The target was the acyl carrier protein from Pseudomonas.

Target sequence: MIMETLEQRVKRVVASELAVDLAQIGNQDSFVGNLGADSLARVELVTALETEFELTIPDDQADSLQTVQQVIDYLRQASEQAVPA

Starting minibinder: SPQYERVRAAIGSQDPESIRIVQKNIGSLIRFAKRAGDEEGTEFLKVFLGKHNRAAAAGRLRDAFTEAEMREFRRIFTRVARAKEEDERRKRQ

The predicted pose of the binder on its target:
């Protein structure tokens, strides 16, 4: 059985929500500038990430998540620390 | 509500700062409404923001919303924003 890495899981969600080719997603791509997200698409992406990873992202943190790498870094840290709801 | 008044003053303006104010504030309330199980608030605010964004892209924000749409926006926004503020206050205790 092959397990998805954190990066692979994040990119799968991003590809699905933004309707972009998974293979074309770079870690430093910005959601707005490189991947074409408008503000509603960003809201839906953050919501989908919360569902996929079963956590809540505070508003000020969600506002700072502008690139794929920033999401990966946040989720890695959050999964290690179990953020209270 | 100061938050509503700030957002209301920005709706209809084509300048980038006003557009950003509307998008940020409504986006925050959509996320809260969804977490709170407020399906009607979630759906209304998503539709409203989508329409705002399309009108912004077309340069037509001045005429984007009817009086009826703005009345409903005020009711929904105020209800959701108050619920979010109360939830935040409760969690700080």
């Amino acid at each position: 059985m092959i397990m998805e890495t954190l990066e692979q899981r994040v990119k799968r969600v991003v590809a699905s929500e933004l309707a972009v080719d998974l293979a074309q997603i770079g870690n430093q791509d910005s959601f707005v500038g490189n991947l074409g997200a408008d503000s509603l698409a960003r809201v839906e992406l953050v919501t989908a990430l919360e569902t996929e990873f079963e956590l809540t992202i505070p508003d000020d943190q969600a506002d700072s998540l502008q690139t794929v790498q920033q999401v990966i870094d946040y989720l890695r840290q959050a999964s290690e620390q179990a953020v209270p709801a | 509500s100061p938050q509503y008044e700030r957002v209301r003053a920005a709706i209809g303006s084509q300048d980038p700062e006003s557009i950003r104010i509307v998008q940020k504030n409504i986006g925050s309330l959509i996320r809260f409404a969804k977490r709170a199980g407020d399906e009607e608030g979630t759906e209304f605010l998503k539709v409203f923001l989508g329409k705002h964004n399309r009108a912004a892209a077309a340069g037509r924000l001045r005429d984007a919303f009817t009086e009826a749409e703005m009345r409903e926006f005020r009711r929904i926004f105020t209800r959701v924003a108050r619920a979010k503020e109360e939830d935040e206050r409760r969690k700080r205790q």

All structures and changes in binding described here were predicted by a computational model, not measured.

## Step 1: I30→R, R35→A, G50→Y

In the starting design, the first reference, I30 and R35 of helix 2 rested against target V43 and T56 respectively, and G50 of helix 3 grazed target L40. With the replacements I30→R, R35→A and G50→Y, the modelled interface deteriorated sharply, and no reliable pose emerged. A charge against hydrophobic V43 is a plausible cause, but the effects could not be separated.

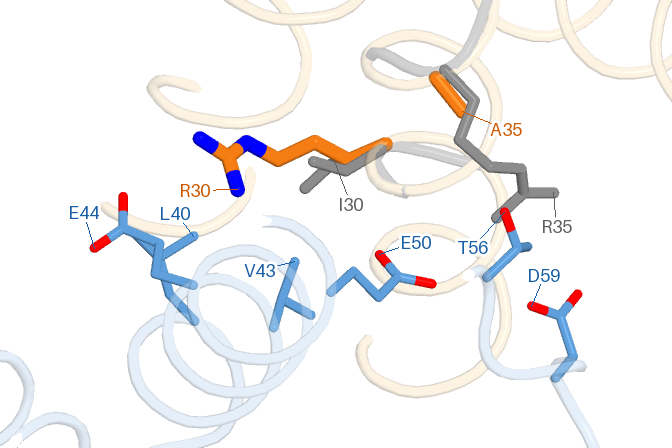
I30→R and R35→A overlaid on the reference pose, with old side chains gray, new ones orange, and target residues including V43 and T56 blue. Each close-up shows one of several predicted models, with close polar atoms joined by dashes; the text follows the consensus of the predictions, so the two can differ.

## Step 2: G27→N

G27→N added a side chain where binder helix 2 only just reached target V43. The modelled interface deteriorated badly, leaving the binder's placement uncertain. Glycine probably lets the helix approach the target closely, with little room for a polar amide.

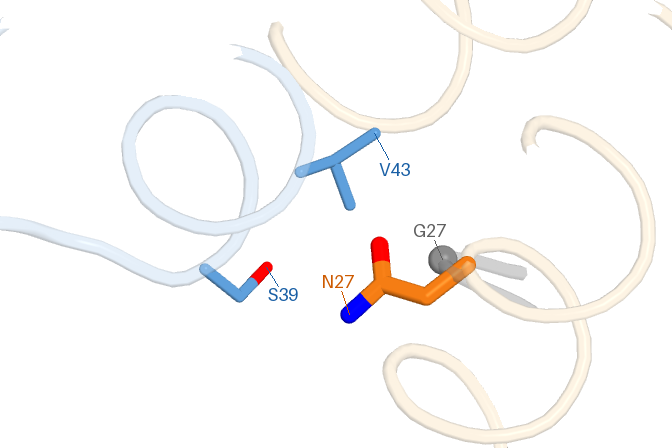
G27→N beside target S39 and V43.

## Step 3: R31→I

Binder R31, on helix 2, lay against target V46, formed salt bridges with E50 and D59, and hydrogen-bonded to the backbone of I57. R31→I brought a large deterioration of the modelled interface, with no dependable pose. Isoleucine could in principle pack against valine, but its short hydrocarbon side chain cannot supply the polar interactions.

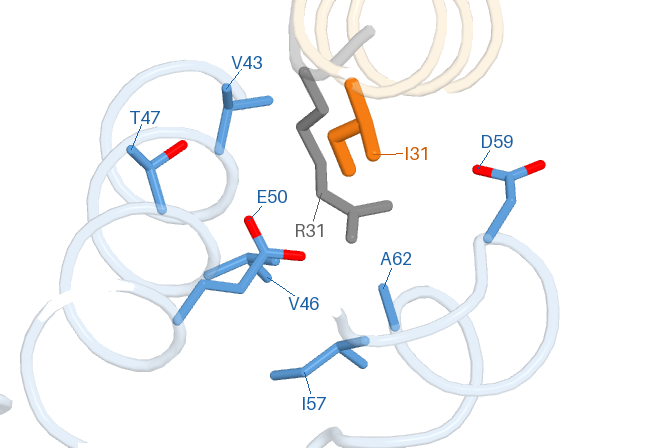
R31→I among target V46, E50, I57 and D59.

## Step 4: K24→S

K24→S shortened a helix 2 lysine that formed a salt bridge with target D63. The modelled interface was essentially unchanged, and the reference kept its lysine. Serine hydrogen-bonded to the same aspartate, suggesting that a neutral polar contact could stand in for the charge pair.

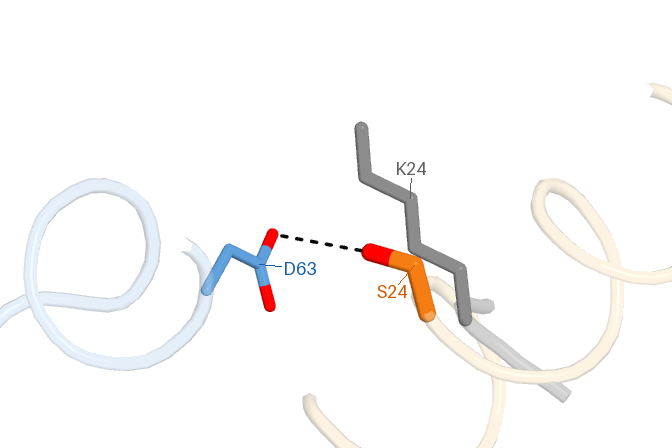
K24→S next to target D63.

## Step 5: R31→W

R31→W put an indole in place of the arginine spanning target V46, E50, I57 and D59. The modelled interface deteriorated severely, and the binder could not be placed with confidence. Tryptophan offers ample surface and a hydrogen-bond donor, but these apparently could not substitute for a flexible, positively charged side chain.

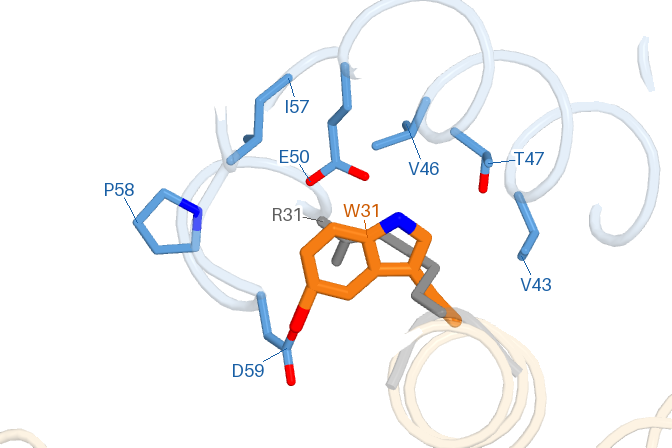
R31→W with target V46, E50, I57 and D59.

## Step 6: K46→L

On binder helix 3, K46 leaned on target L40 and E44 and formed a salt bridge with the latter. After K46→L, the modelled interface deteriorated. Leucine only brushed those residues, so the shorter, branched side chain seemed to cost packing as well as charge. Binder K34 picked up a salt bridge to target E44, which evidently did not make up the loss.

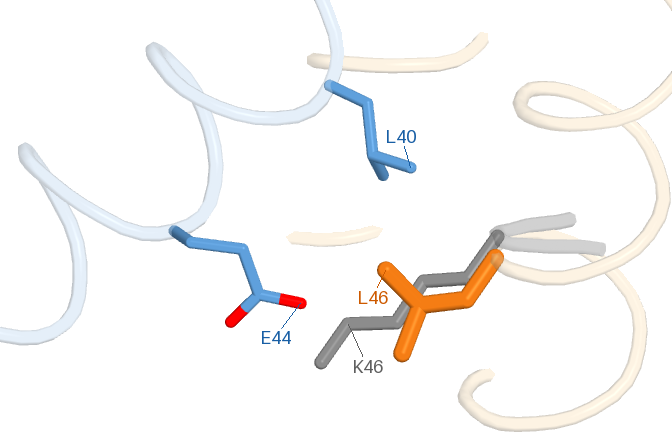
K46→L facing target L40 and E44.

## Step 7: R31→Y

R31→Y exchanged the arginine paired with target E50 and D59 for a tyrosine. A steep deterioration of the modelled interface followed, without a trustworthy pose. The hydroxyl can donate a hydrogen bond, but a neutral ring is probably a poor partner for these carboxylates.

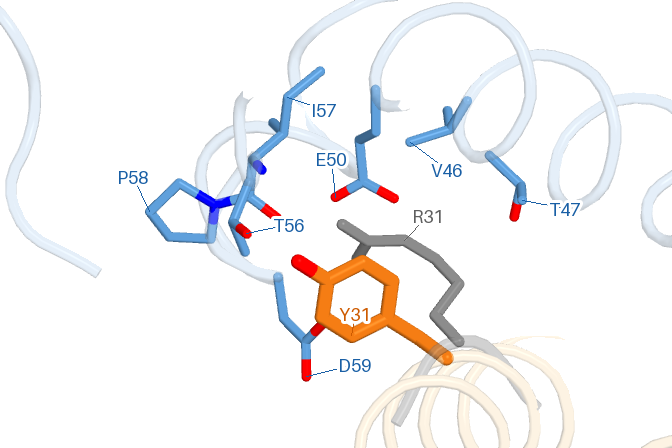
R31→Y superimposed on the reference pose, near target V46, E50 and D59.

## Step 8: R31→E

R31→E reversed the charge of the binder residue bridging target E50 and D59. The modelled interface deteriorated greatly, and no convincing pose was found. Repulsion may have contributed, but neutral replacements had also fared badly, so the simplest common explanation was the loss of arginine's charge, reach and hydrogen bonding.

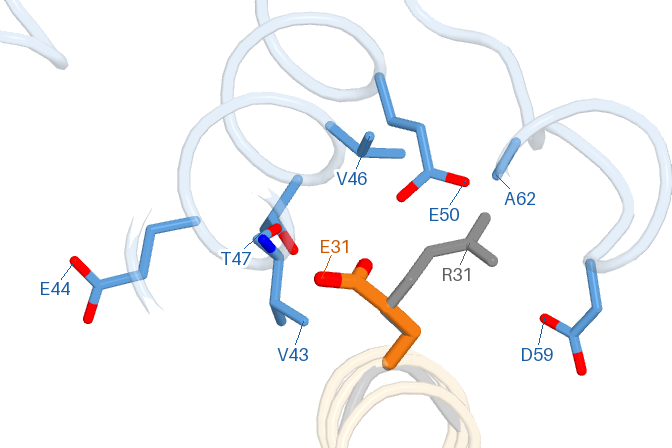
R31→E laid onto the reference pose, with target V46, E50 and D59.

## Step 9: G12→L, G27→R, L49→F

Binder G12 sat in a loop without lasting target contact, G27 skimmed target V43, and L49 of helix 3 packed against target L40. Combining G12→L, G27→R and L49→F made the modelled interface deteriorate, and the pose was too uncertain to read contacts from. Crowding at position 27 would agree with step 2, although this loss was smaller and could not be assigned to any one replacement.

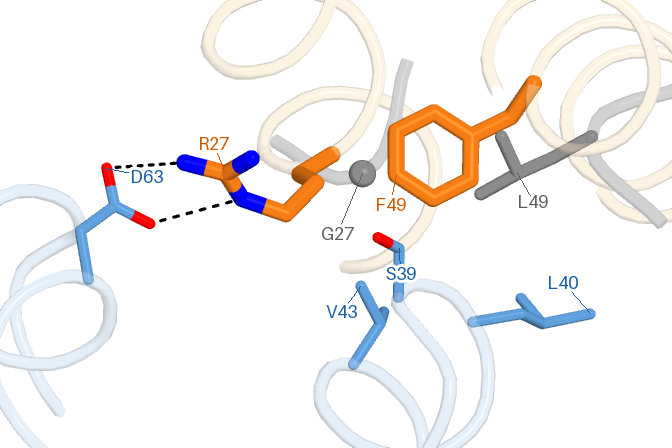
L49→F and G27→R near target S39, L40, V43 and D63.

## Step 10: Q23→E

Q23→E turned an amide on binder helix 2, resting against target S39, into a carboxylate of similar size. The modelled interface improved, and this design became the reference. E23 still lay against S39, while binder N53 gained packing and a hydrogen bond with target D38. The new charge may have suited nearby target R42, although no salt bridge appeared at this step.

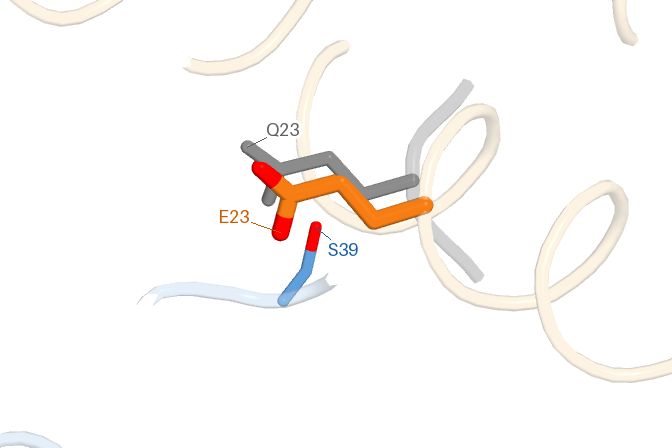
Q23→E against target S39.

## Step 11: T42→N

Binder T42, on helix 3, had no persistent contact with the target. With T42→N the modelled interface improved, so the replacement joined E23 in the reference. The asparagine made no steady contact either, leaving the gain unexplained by the interface contacts.

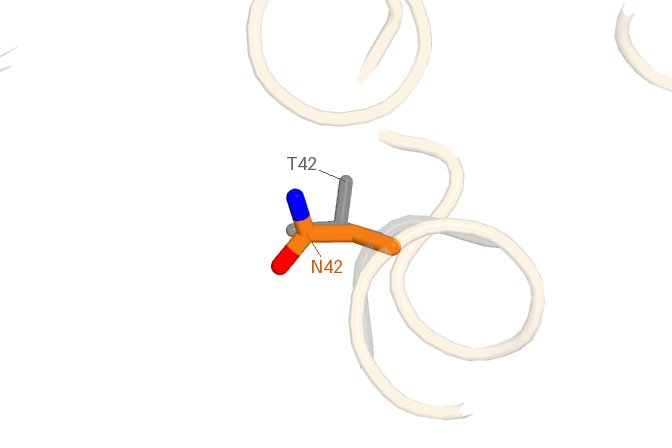
T42→N, with no target residue close enough to be drawn.

## Step 12: R20→D, N53→D, A68→E

Binder N53, on helix 3, hydrogen-bonded to target D38 and S39 and packed against D38, whereas R20 (helix 2) and A68 (helix 4) made no sustained contact. R20→D, N53→D and A68→E together improved the modelled interface, and all were carried forward.

D53 packed against target D38 and S39 and hydrogen-bonded to S39 and to the backbone of S39 and L40. Binder E23 gained a hydrogen bond to target S39 and a salt bridge to R42, and binder L49 now also met S39. Backbone NH groups at the start of a helix are good partners for a carboxylate, so D53 probably capped this target helix, perhaps outweighing the like charge of D38. Its contribution was not isolated from the other replacements.

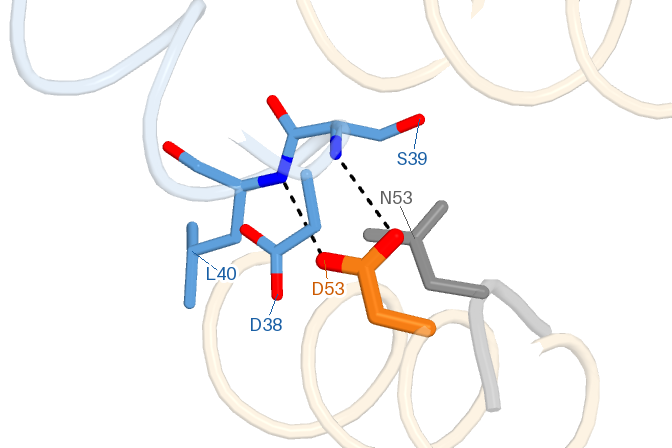
N53→D alongside target D38, S39 and L40.

## Step 13: E72→R

E72→R reversed a charge on binder helix 4, at a position with no regular target contact. The modelled interface stayed about level, and the reference retained E72. Arginine found no stable partner either, presumably being too distant for its charge to matter.

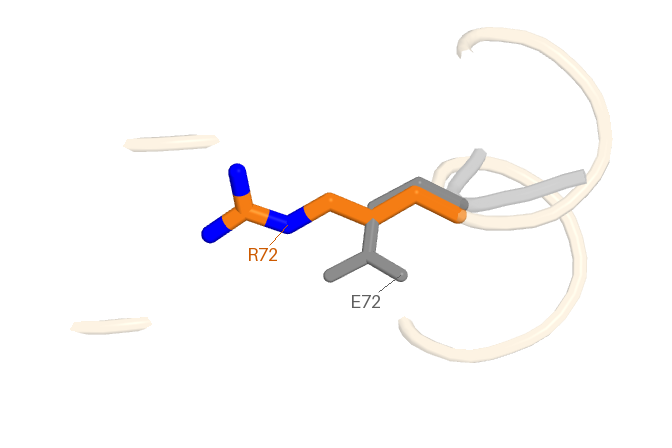
E72→R, with no target residue near enough to show.

## Step 14: K84→R

K84, also on binder helix 4, formed a salt bridge with target D59. K84→R preserved the charge, and the modelled interface deteriorated. Arginine made only glancing contact with D59, and binder R35 lost its packing against target T56. The bulkier guanidinium group probably did not fit the geometry that served lysine.

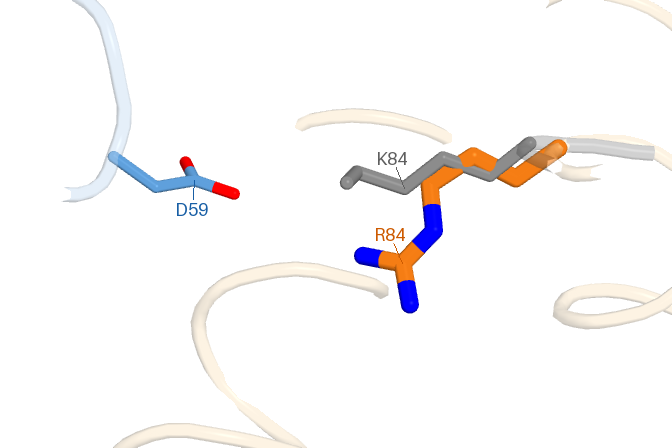
K84→R near target D59.

## Step 15: I19→V, K24→T, S28→R

Along helix 2 of the current reference, I19 lightly touched target S39, K24 packed against D63, and S28 grazed D59. Under I19→V, K24→T and S28→R, the modelled interface deteriorated drastically and lacked a credible pose. R28 may have crowded the neighbourhood of binder R31, or the β-branched threonine may have weakened the helix, but neither was tested alone.

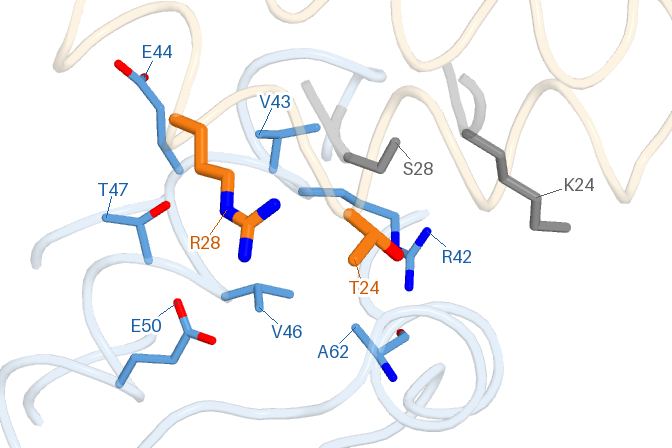
S28→R and K24→T overlaid on the reference pose, with target residues including R42, V43, V46 and A62.

## Step 16: K24→L, K46→S, D53→P

Binder K24 and K46 rested on target D63 and L40 respectively, while D53 held the backbone of target S39 and L40. The replacements were K24→L, K46→S and D53→P, and the modelled interface deteriorated heavily, with no secure placement. Proline lacks the carboxylate for capping and tends to disrupt helices, making it a likely contributor, though replacing K46 had also been costly in step 6.

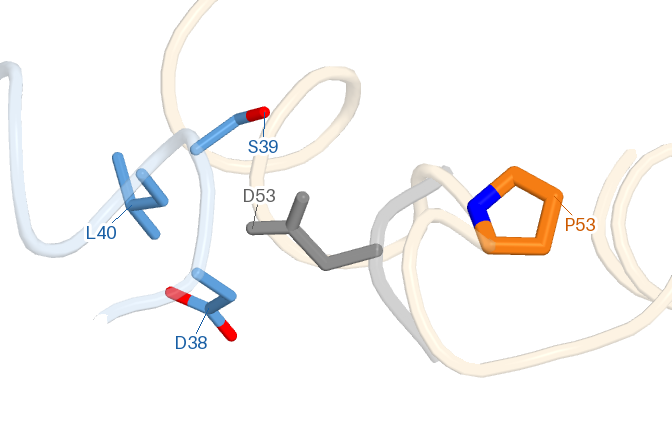
D53→P superimposed on the reference pose, beside target D38, S39 and L40.

## Step 17: G50→L

G50→L added a hydrophobic side chain where binder helix 3 passed close to target L40. The modelled interface deteriorated. Leucine merely brushed target D38 and L40. Meanwhile, binder E23 lost its salt bridge to target R42, and binder D53 lost its packing on D38 and its hydrogen bond to the L40 backbone. The added bulk probably wedged the surfaces apart.

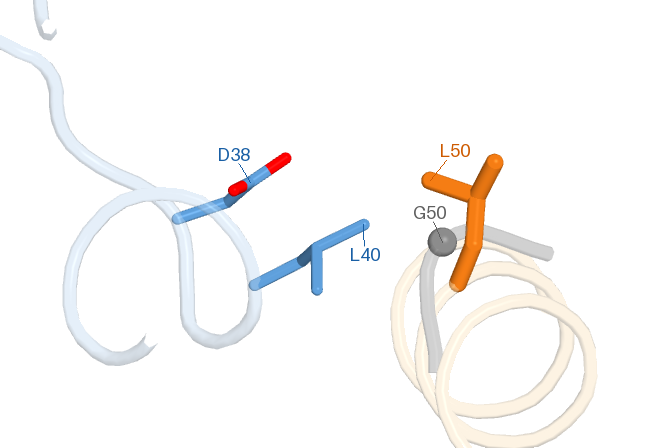
G50→L next to target D38 and L40.

## The final design

The best design was the reference from step 12, carrying R20→D, Q23→E, T42→N, N53→D and A68→E. Its modelled interface was greatly improved over the start and was predicted with confidence.

Final sequence: SPQYERVRAAIGSQDPESIDIVEKNIGSLIRFAKRAGDEEGNEFLKVFLGKHDRAAAAGRLRDAFTEEEMREFRRIFTRVARAKEEDERRKRQ

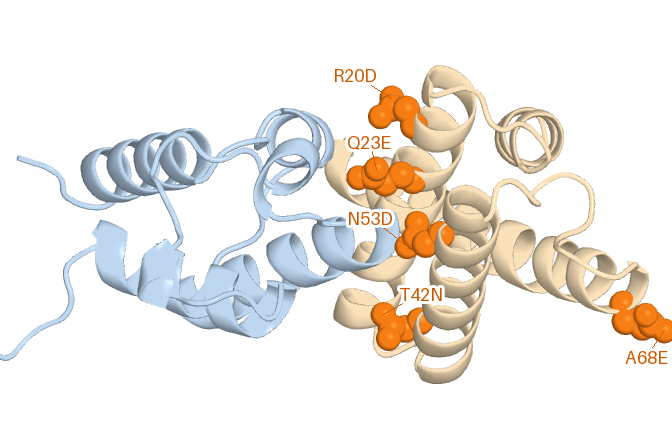
The final complex, with the target pale blue, the binder pale orange, and side chains that differ from the start as orange spheres.

## What this target wants

The predictions favored positive charge facing the target's acidic E50 and D59. Binder position 31 needed arginine, as aliphatic, aromatic and acidic replacements all fared far worse, while position 84 preferred lysine to arginine. Around target S39 and R42, they favored acidic residues: glutamate at binder position 23 and, with less certainty, a helix-capping aspartate at 53.

Packing completed the interface, with binder I30 on target V43, K34 on T47, R35 on T56, and K46 and L49 on L40. Of these, only K46 was replaced alone, and the long lysine did better than leucine. Binder position 24 tolerated a small polar residue, and asparagine at 42 helped for no visible reason.

The predictions argued against removing R31 and against adding bulk at binder G27 or G50, where glycine appeared to let the helices sit close to target V43 and L40.